# An antibody Fv against an archaeal Roadblock/LC7 domain

A methionine on one of the target's helices marks this site: with a neighbouring leucine and isoleucine, it forms a greasy patch on a surface otherwise rich in charge. The target is an archaeal Roadblock/LC7 domain-containing protein, and the binder is an antibody Fv. Every structure and binding outcome here is a computer prediction, with nothing measured at the bench.

Target: MNEIITLLDQLMNVDGVLGCGVVTRDGRPVEMRLPDRMNQETVAIMCATVFGGSTTLHTEAGKSTPTSIKTKTDGYRTEIYQCGRRSLAIIMQEEKSDRDEVKKIVQMLGSEFGSI

Starting Fv: VH: QVQLVQSGAEVKKPGASVKVSCKASGYTFGVYDIHWVRQAPGQGLEWMGTISLVLDKTNYAQKFQGRVSMTRDTSTSTVYMELSSLRYEDTAVYYCARLDSVFRKDRGNKVFFFLGYWGQGTLVTVSS VL: QSVLTQPASVSGSPGQSITISCTGTSSDVDLSDDVSWYQQHPGKAPKLMIYEVTKRASGVSSRFSGSKSGNTASLTISGLQAEDEADYYCFSLLKKGGFVFGGGTKLTVL

Folding the sequences together gives this model.
Amino acid sequence: MNEIITLLDQLMNVDGVLGCGVVTRDGRPVEMRLPDRMNQETVAIMCATVFGGSTTLHTEAGKSTPTSIKTKTDGYRTEIYQCGRRSLAIIMQEEKSDRDEVKKIVQMLGSEFGSI
Amino acid sequence: QVQLVQSGAEVKKPGASVKVSCKASGYTFGVYDIHWVRQAPGQGLEWMGTISLVLDKTNYAQKFQGRVSMTRDTSTSTVYMELSSLRYEDTAVYYCARLDSVFRKDRGNKVFFFLGYWGQGTLVTVSS
Amino acid sequence: QSVLTQPASVSGSPGQSITISCTGTSSDVDLSDDVSWYQQHPGKAPKLMIYEVTKRASGVSSRFSGSKSGNTASLTISGLQAEDEADYYCFSLLKKGGFVFGGGTKLTVL
Repeated sequence: MNEIITLLDQLMNVDGVLGCGVVTRDGRPVEMRLPDRMNQETVAIMCATVFGGSTTLHTEAGKSTPTSIKTKTDGYRTEIYQCGRRSLAIIMQEEKSDRDEVKKIVQMLGSEFGSI
Repeated sequence: QVQLVQSGAEVKKPGASVKVSCKASGYTFGVYDIHWVRQAPGQGLEWMGTISLVLDKTNYAQKFQGRVSMTRDTSTSTVYMELSSLRYEDTAVYYCARLDSVFRKDRGNKVFFFLGYWGQGTLVTVSS
Repeated sequence: QSVLTQPASVSGSPGQSITISCTGTSSDVDLSDDVSWYQQHPGKAPKLMIYEVTKRASGVSSRFSGSKSGNTASLTISGLQAEDEADYYCFSLLKKGGFVFGGGTKLTVL
């Protein structure tokens, strides 16, 4: 848990990252770094719903489970990654964030959750 | 029981290089940044730089750019600081320290940093 | 000199309270709530005493407290004891990346 908290803190320190968190695949928050106006339970449920929908679409087509989902609106990006076996990472960021740093931290976060 | 154990004291001549090791235990090595801080005799603490193990990146204080190199060996959970072109004024105790953080949602979603764990220090003496 | 200014020395008698200041002298330093304090006895590694301006590290006596007003953070030691005689450093993050220590304050207990 301390390592997971530290990695989320590192994500928050990356240029252009606006929020991040880890949620369970069934939509419960594990640890979140969201703006005050956002409800973390709602974000966790929506994150799991979006990822679950994409997973179902791919498996019904006989394809591999997605490892990530990336969405973009004007000037803003949200990415959802598999994070170990039972968890998802969500990163809310500006379009011009340091995406290489985000990816490296998310990869380490997945390693820390791999045994949970 | 986080522990940082540094290599032993060294005596070097001007113009040589020194490589100090810092072996970590009691936590997941690859997650936390390691900082290097030195202290010349009778002087204050001087931040030298950091190595981010997650990002595989270094950030050095401008004073040491070009003379310092920070590296790691994940298989032994060890970080190294190498200082080259040694001068008499590089005589100091060199410390490694682990960067810790805390997040405060109700203080503007801000991360606060501090050096929570320190190695015992390594005396490097530069003399003829 | 450091962008974090501390008095070179302070002194007090046993049982008194003393305060050590740490003032940011540059726009490159964020002293809002990102200050930590370290105690160093001769021949020893520094020890974390206070982080996040006011939070005591584990095992640190409640005689140690931190505060901030404007661009100055302060460490206050109440009920001064002989063992408090040490050097004290503030530490903060630079806006452009990297970190800086204050110049240090030698506390003498008379």

Numbering runs sequentially along each chain, without an antibody scheme. H: and L: mark the binder's heavy and light chains, and unprefixed residues are the target's.

In the starting model, CDR-H1 lies against Glu3, Thr6 and Leu7, and shares Met108 with CDR-H2, which continues over Ile105, Lys104 and Glu101. The long CDR-H3 runs past Asp9 and Asn13 to Arg33 and Asp36. Each step tests a swap against the reference, the best design so far.

## Step 1: H:N109G

In predicted binding, H:N109G is a long step backward from the reference. H:Asn109, in CDR-H3, only grazes Met12, Leu34 and Pro35, yet with glycine the model cannot place the Fv reliably. Losing the side chain may leave a gap and loosen the loop.

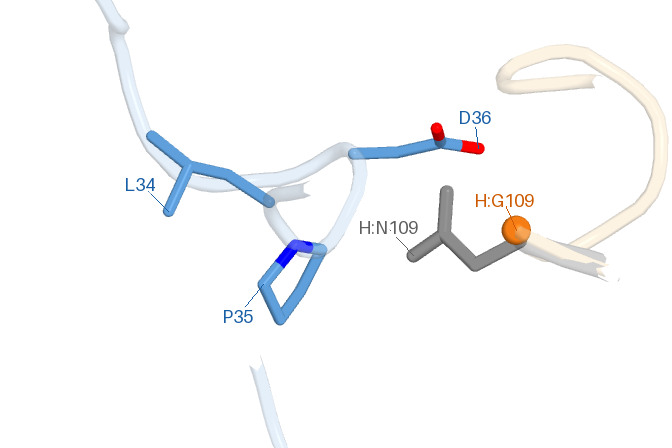
H:N109G laid onto the earlier pose near Leu34, Pro35 and Asp36, with the old side chain gray, the new residue orange and target residues blue. Here and below, any dashes link polar atoms that lie close in one sampled model; only those that persist from model to model count as bonds in the text.

## Step 2: H:D100N

The H:D100N variant is expected to bind the target better, and it becomes the reference. Neither residue at this CDR-H3 position holds a steady contact with the target, and H:Thr28 even loses a hydrogen bond to Glu3. The contacts do not explain the gain, though shedding a negative charge could help against an acidic surface.

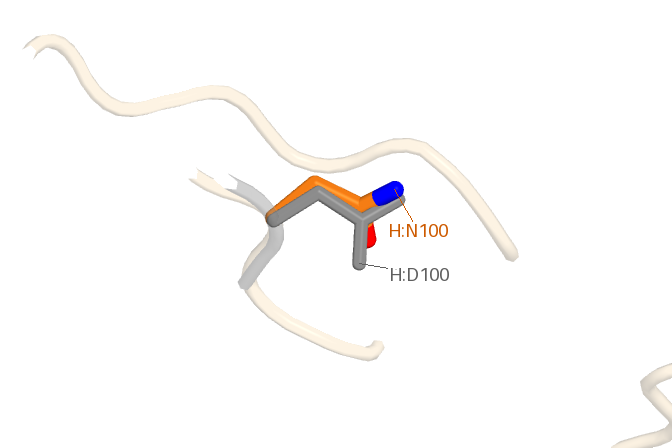
H:D100N, with no target residue close enough to draw.

## Step 3: H:V31R

The H:V31R variant is predicted to be a far weaker binder than the reference. H:Val31, in CDR-H1, nestles among Glu3, Thr6, Leu7, Met108 and Glu112, while its backbone hydrogen-bonds to Gln10. With arginine, no dependable pose emerges. The nearby glutamates might seem inviting, but a long, charged side chain probably cannot fit this partly hydrophobic niche.

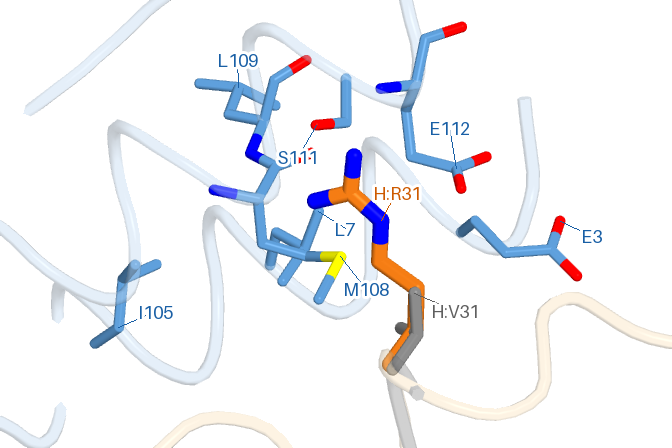
H:V31R laid onto the earlier pose among Glu3, Leu7, Ile105, Met108 and Glu112.

## Step 4: H:S101Q

In the model, H:S101Q engages the target much less strongly than the reference does. H:Ser101, in CDR-H3, sits against Asp9 and hydrogen-bonds to it. Glutamine loses that bond and merely brushes Thr6, Asp9, Gln10 and Asn13. Its amide presumably reaches too far to stand in for the short hydroxyl.

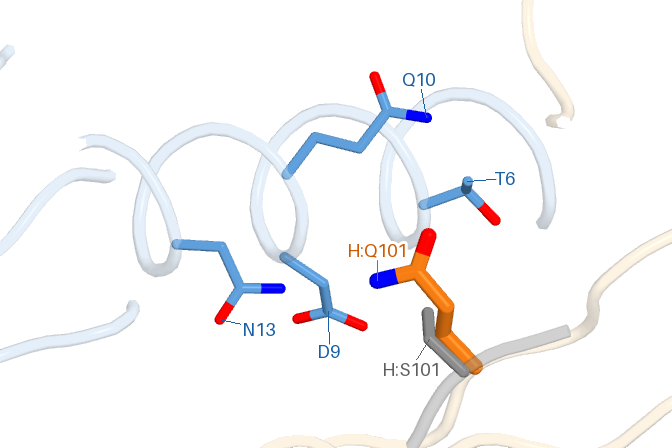
H:S101Q beside Thr6, Asp9, Gln10 and Asn13.

## Step 5: H:Y27S

H:Y27S registers as a large regression in computed binding. H:Tyr27 makes only glancing contact with Glu3, but the serine variant has no convincing placement on the target. So slight a contact hardly accounts for that; the ring may instead support the shape of CDR-H1.

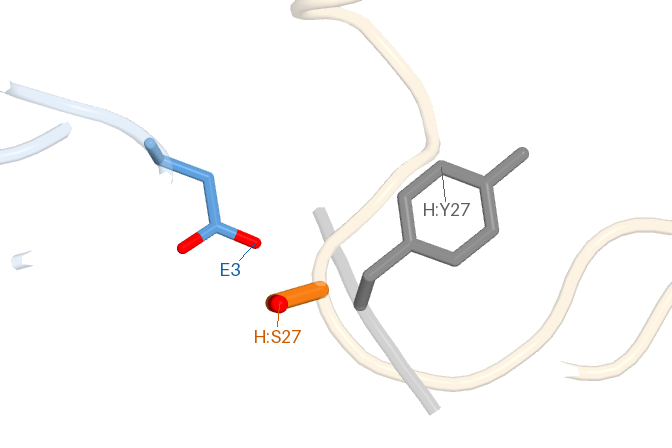
H:Y27S laid onto the earlier pose near Glu3.

## Step 6: H:S101T

The predicted effect of H:S101T is that binding gets neither stronger nor weaker. Threonine keeps both serine's hydrogen bond to Asp9 and its packing there. The hydroxyl sits the same distance from the backbone, and the extra methyl seems tolerated without adding anything. The reference keeps serine.

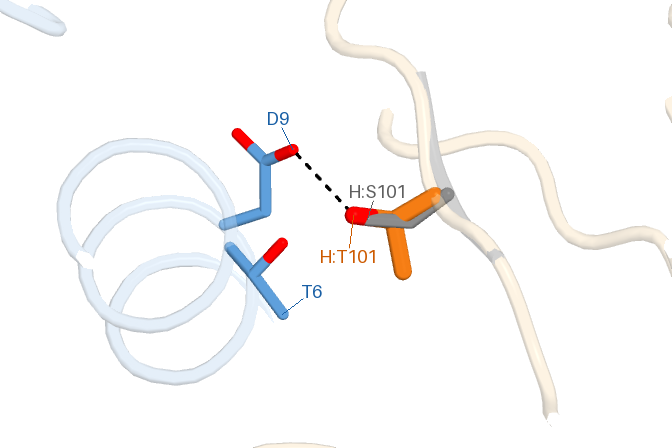
H:S101T beside Thr6 and Asp9.

## Step 7: H:K57Q

As far as modelled binding goes, H:K57Q is a major setback. H:Lys57, in CDR-H2, forms a salt bridge with Glu101, and with glutamine the pose becomes uncertain. A shorter, neutral amide can donate hydrogen bonds but cannot supply the charge pairing, which is the likely problem.

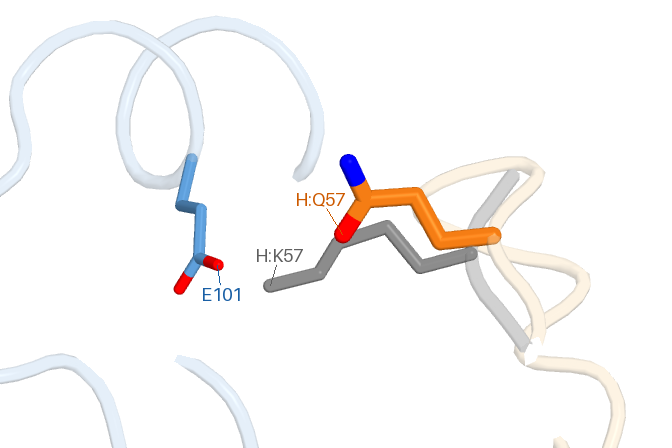
H:K57Q laid onto the earlier pose opposite Glu101.

## Step 8: H:F113Y

The H:F113Y variant is expected to bind far worse. In the reference, H:Phe113 of CDR-H3 rests only lightly against Asn13, yet adding a hydroxyl leaves the model without a trustworthy complex. The contacts offer little explanation. Perhaps the ring's tip has no room for a polar group.

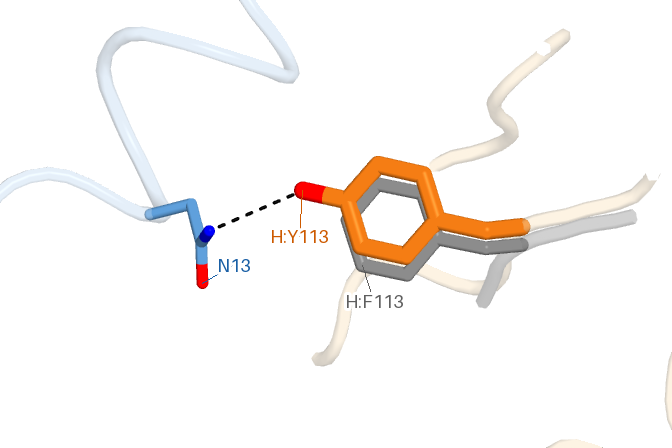
H:F113Y next to Asn13.

## Step 9: H:K57H

H:K57H comes out as a much weaker binder in the prediction. The lysine that pairs with Glu101 is replaced again, and again no reliable pose is found. Histidine is short and mostly uncharged at neutral pH. Taken with glutamine, this suggests the position needs positive charge, reach or both.

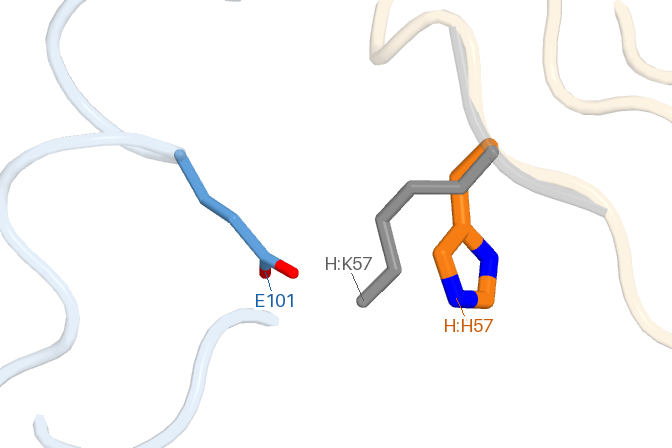
H:K57H laid onto the earlier pose opposite Glu101.

## Step 10: H:F103R

With H:F103R, the Fv is modelled to engage the target far less strongly. H:Phe103, in CDR-H3, lies against Arg33, and the arginine variant fails to settle into a clear pose. An aromatic face is a good partner for a guanidinium group, whereas a second arginine plausibly brings repulsion.

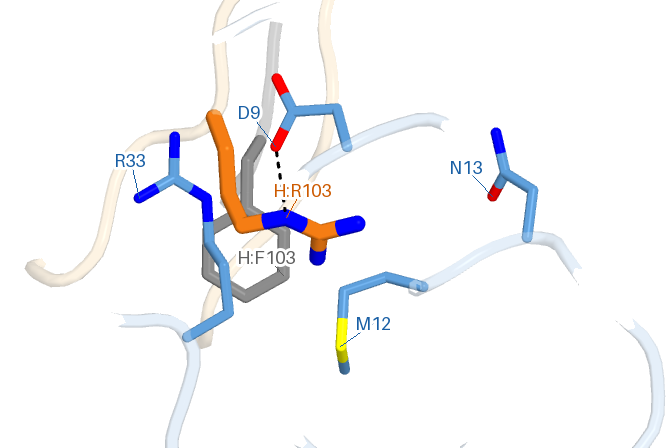
H:F103R among Asp9, Met12, Asn13 and Arg33.

## Step 11: H:Y32R

The computed verdict on H:Y32R is a steep regression from the reference. H:Tyr32, in CDR-H1, covers Glu3 and Thr6; with arginine, the model cannot dock the Fv with any certainty. A broad ring apparently suits this helix surface better than a flexible cation, despite the acid nearby.

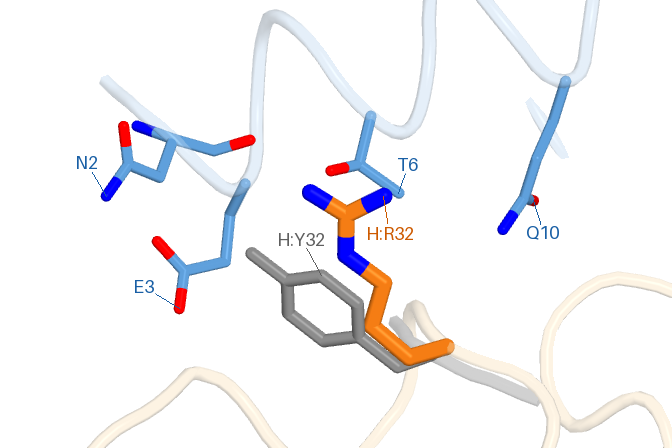
H:Y32R laid onto the earlier pose by Asn2, Glu3, Thr6 and Gln10.

## Step 12: L:G98V

The predicted effect of L:G98V is stronger binding, and the swap joins H:D100N in the reference. This CDR-L3 position has no lasting target contact as either glycine or valine. Nearby, however, L:Lys96 gains a salt bridge with Asp15 and a hydrogen bond to the Asn13 backbone. Valine may restrict the loop so that the lysine points at the target.

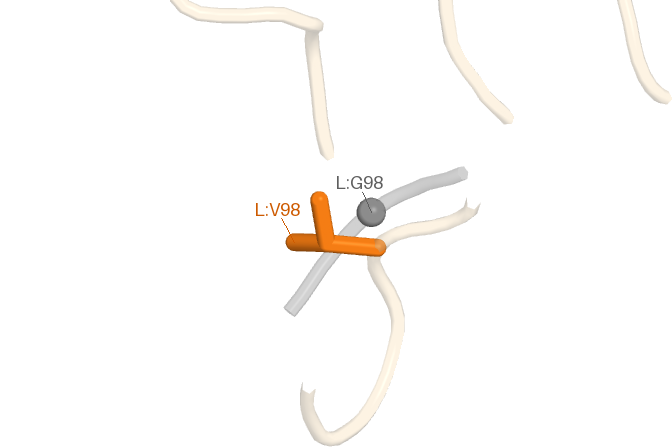
L:G98V, with no target residue near enough to show.

## Step 13: H:N109M

In predicted binding, H:N109M improves on the reference, and it is carried forward. By now H:Asn109 hydrogen-bonds to the Leu34 backbone. Methionine gives that up and lies against Met12, Leu34 and Pro35. Its neighbours gain packing too: H:Lys105 against Asp36, H:Val111 against Met12 and H:Phe113 against Asn13. Filling this hydrophobic patch seems to seat CDR-H3 more closely, which fits the loss computed for glycine.

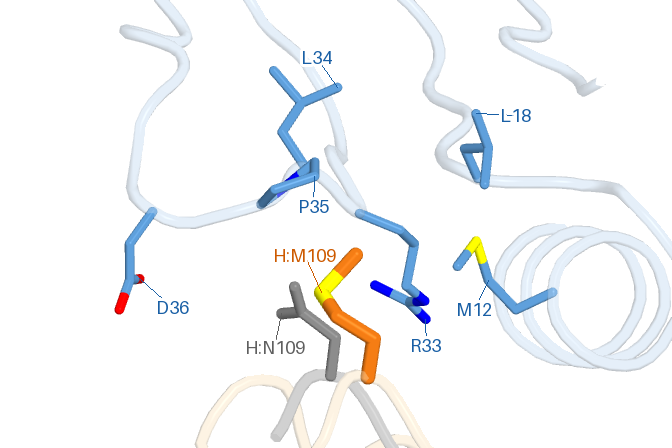
H:N109M against Met12, Leu34 and Pro35, with Leu18, Arg33 and Asp36 nearby.

## Step 14: H:S101G

The H:S101G variant is predicted to bind worse, so serine stays. Glycine loses the hydrogen bond to Asp9 and scarcely reaches that residue. Packing also lapses between H:Tyr32 and Glu3, H:Leu55 and Lys104, and H:Val111 and Met12. Across all the variants at this position, the common requirement appears to be a hydroxyl on a short side chain.

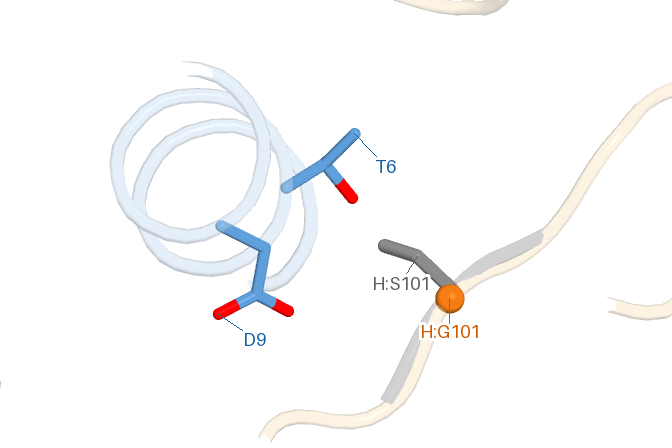
H:S101G beside Thr6 and Asp9.

## Step 15: H:Y27H

H:Y27H is predicted to bind about as well as the reference, which stays unchanged. Histidine skims Glu3 just as tyrosine does, and H:Tyr32 gains a hydrogen bond to Glu3 with no evident benefit. Since histidine is tolerated where serine is not, a ring may be what CDR-H1 needs here.

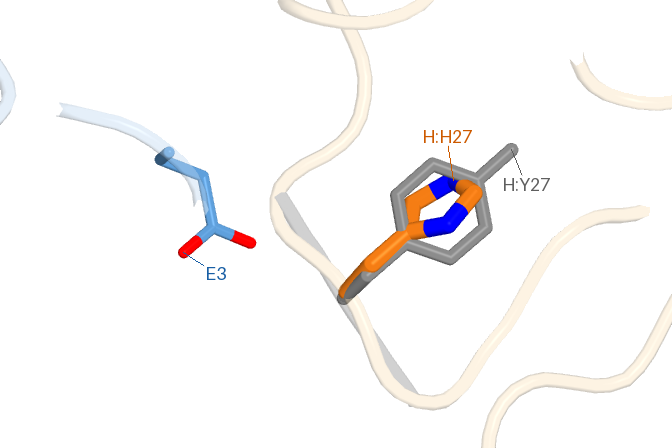
H:Y27H near Glu3.

## The final design

The best design is the one from step 13, carrying H:D100N, L:G98V and H:N109M. It is predicted to bind far better than the starting Fv, and its interface is modelled with confidence.

Final Fv: VH: QVQLVQSGAEVKKPGASVKVSCKASGYTFGVYDIHWVRQAPGQGLEWMGTISLVLDKTNYAQKFQGRVSMTRDTSTSTVYMELSSLRYEDTAVYYCARLNSVFRKDRGMKVFFFLGYWGQGTLVTVSS VL: QSVLTQPASVSGSPGQSITISCTGTSSDVDLSDDVSWYQQHPGKAPKLMIYEVTKRASGVSSRFSGSKSGNTASLTISGLQAEDEADYYCFSLLKKGVFVFGGGTKLTVL

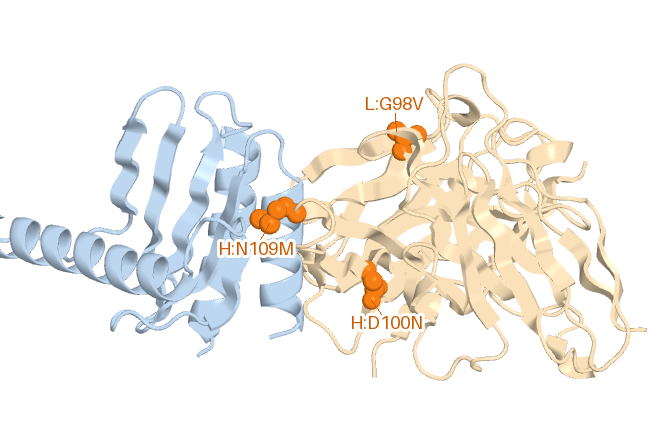
The final complex, with the target pale blue, the binder pale orange and the side chains that differ from the start as orange spheres.

## What this target wants

The predictions favor nonpolar side chains on the greasy patches: a compact valine at H:31 against Leu7 and Met108, and methionine at H:109 over Met12, Leu34 and Pro35. H:Val54 and H:Leu55 also cover Ile105, though neither is varied here. Rings are preferred at H:32 over Glu3 and Thr6, at H:103 against Arg33, and at H:27, where tyrosine or histidine serves.

The favored polar contacts are specific: serine or threonine at H:101 for Asp9, and lysine at H:57 for Glu101. In the final model, H:Lys105 also pairs with Asp36, and L:Lys96 with Asp15 and Glu101. Just behind the interface, the models prefer asparagine at H:100 and valine at L:98.

They disfavor arginine at H:31, H:32 or H:103, however acidic the site looks, along with glutamine or histidine at H:57 and tyrosine at H:113. They also argue against glutamine or glycine at H:101, and against trimming H:27 to serine or H:109 to glycine, even where the original side chain seems hardly to touch the target.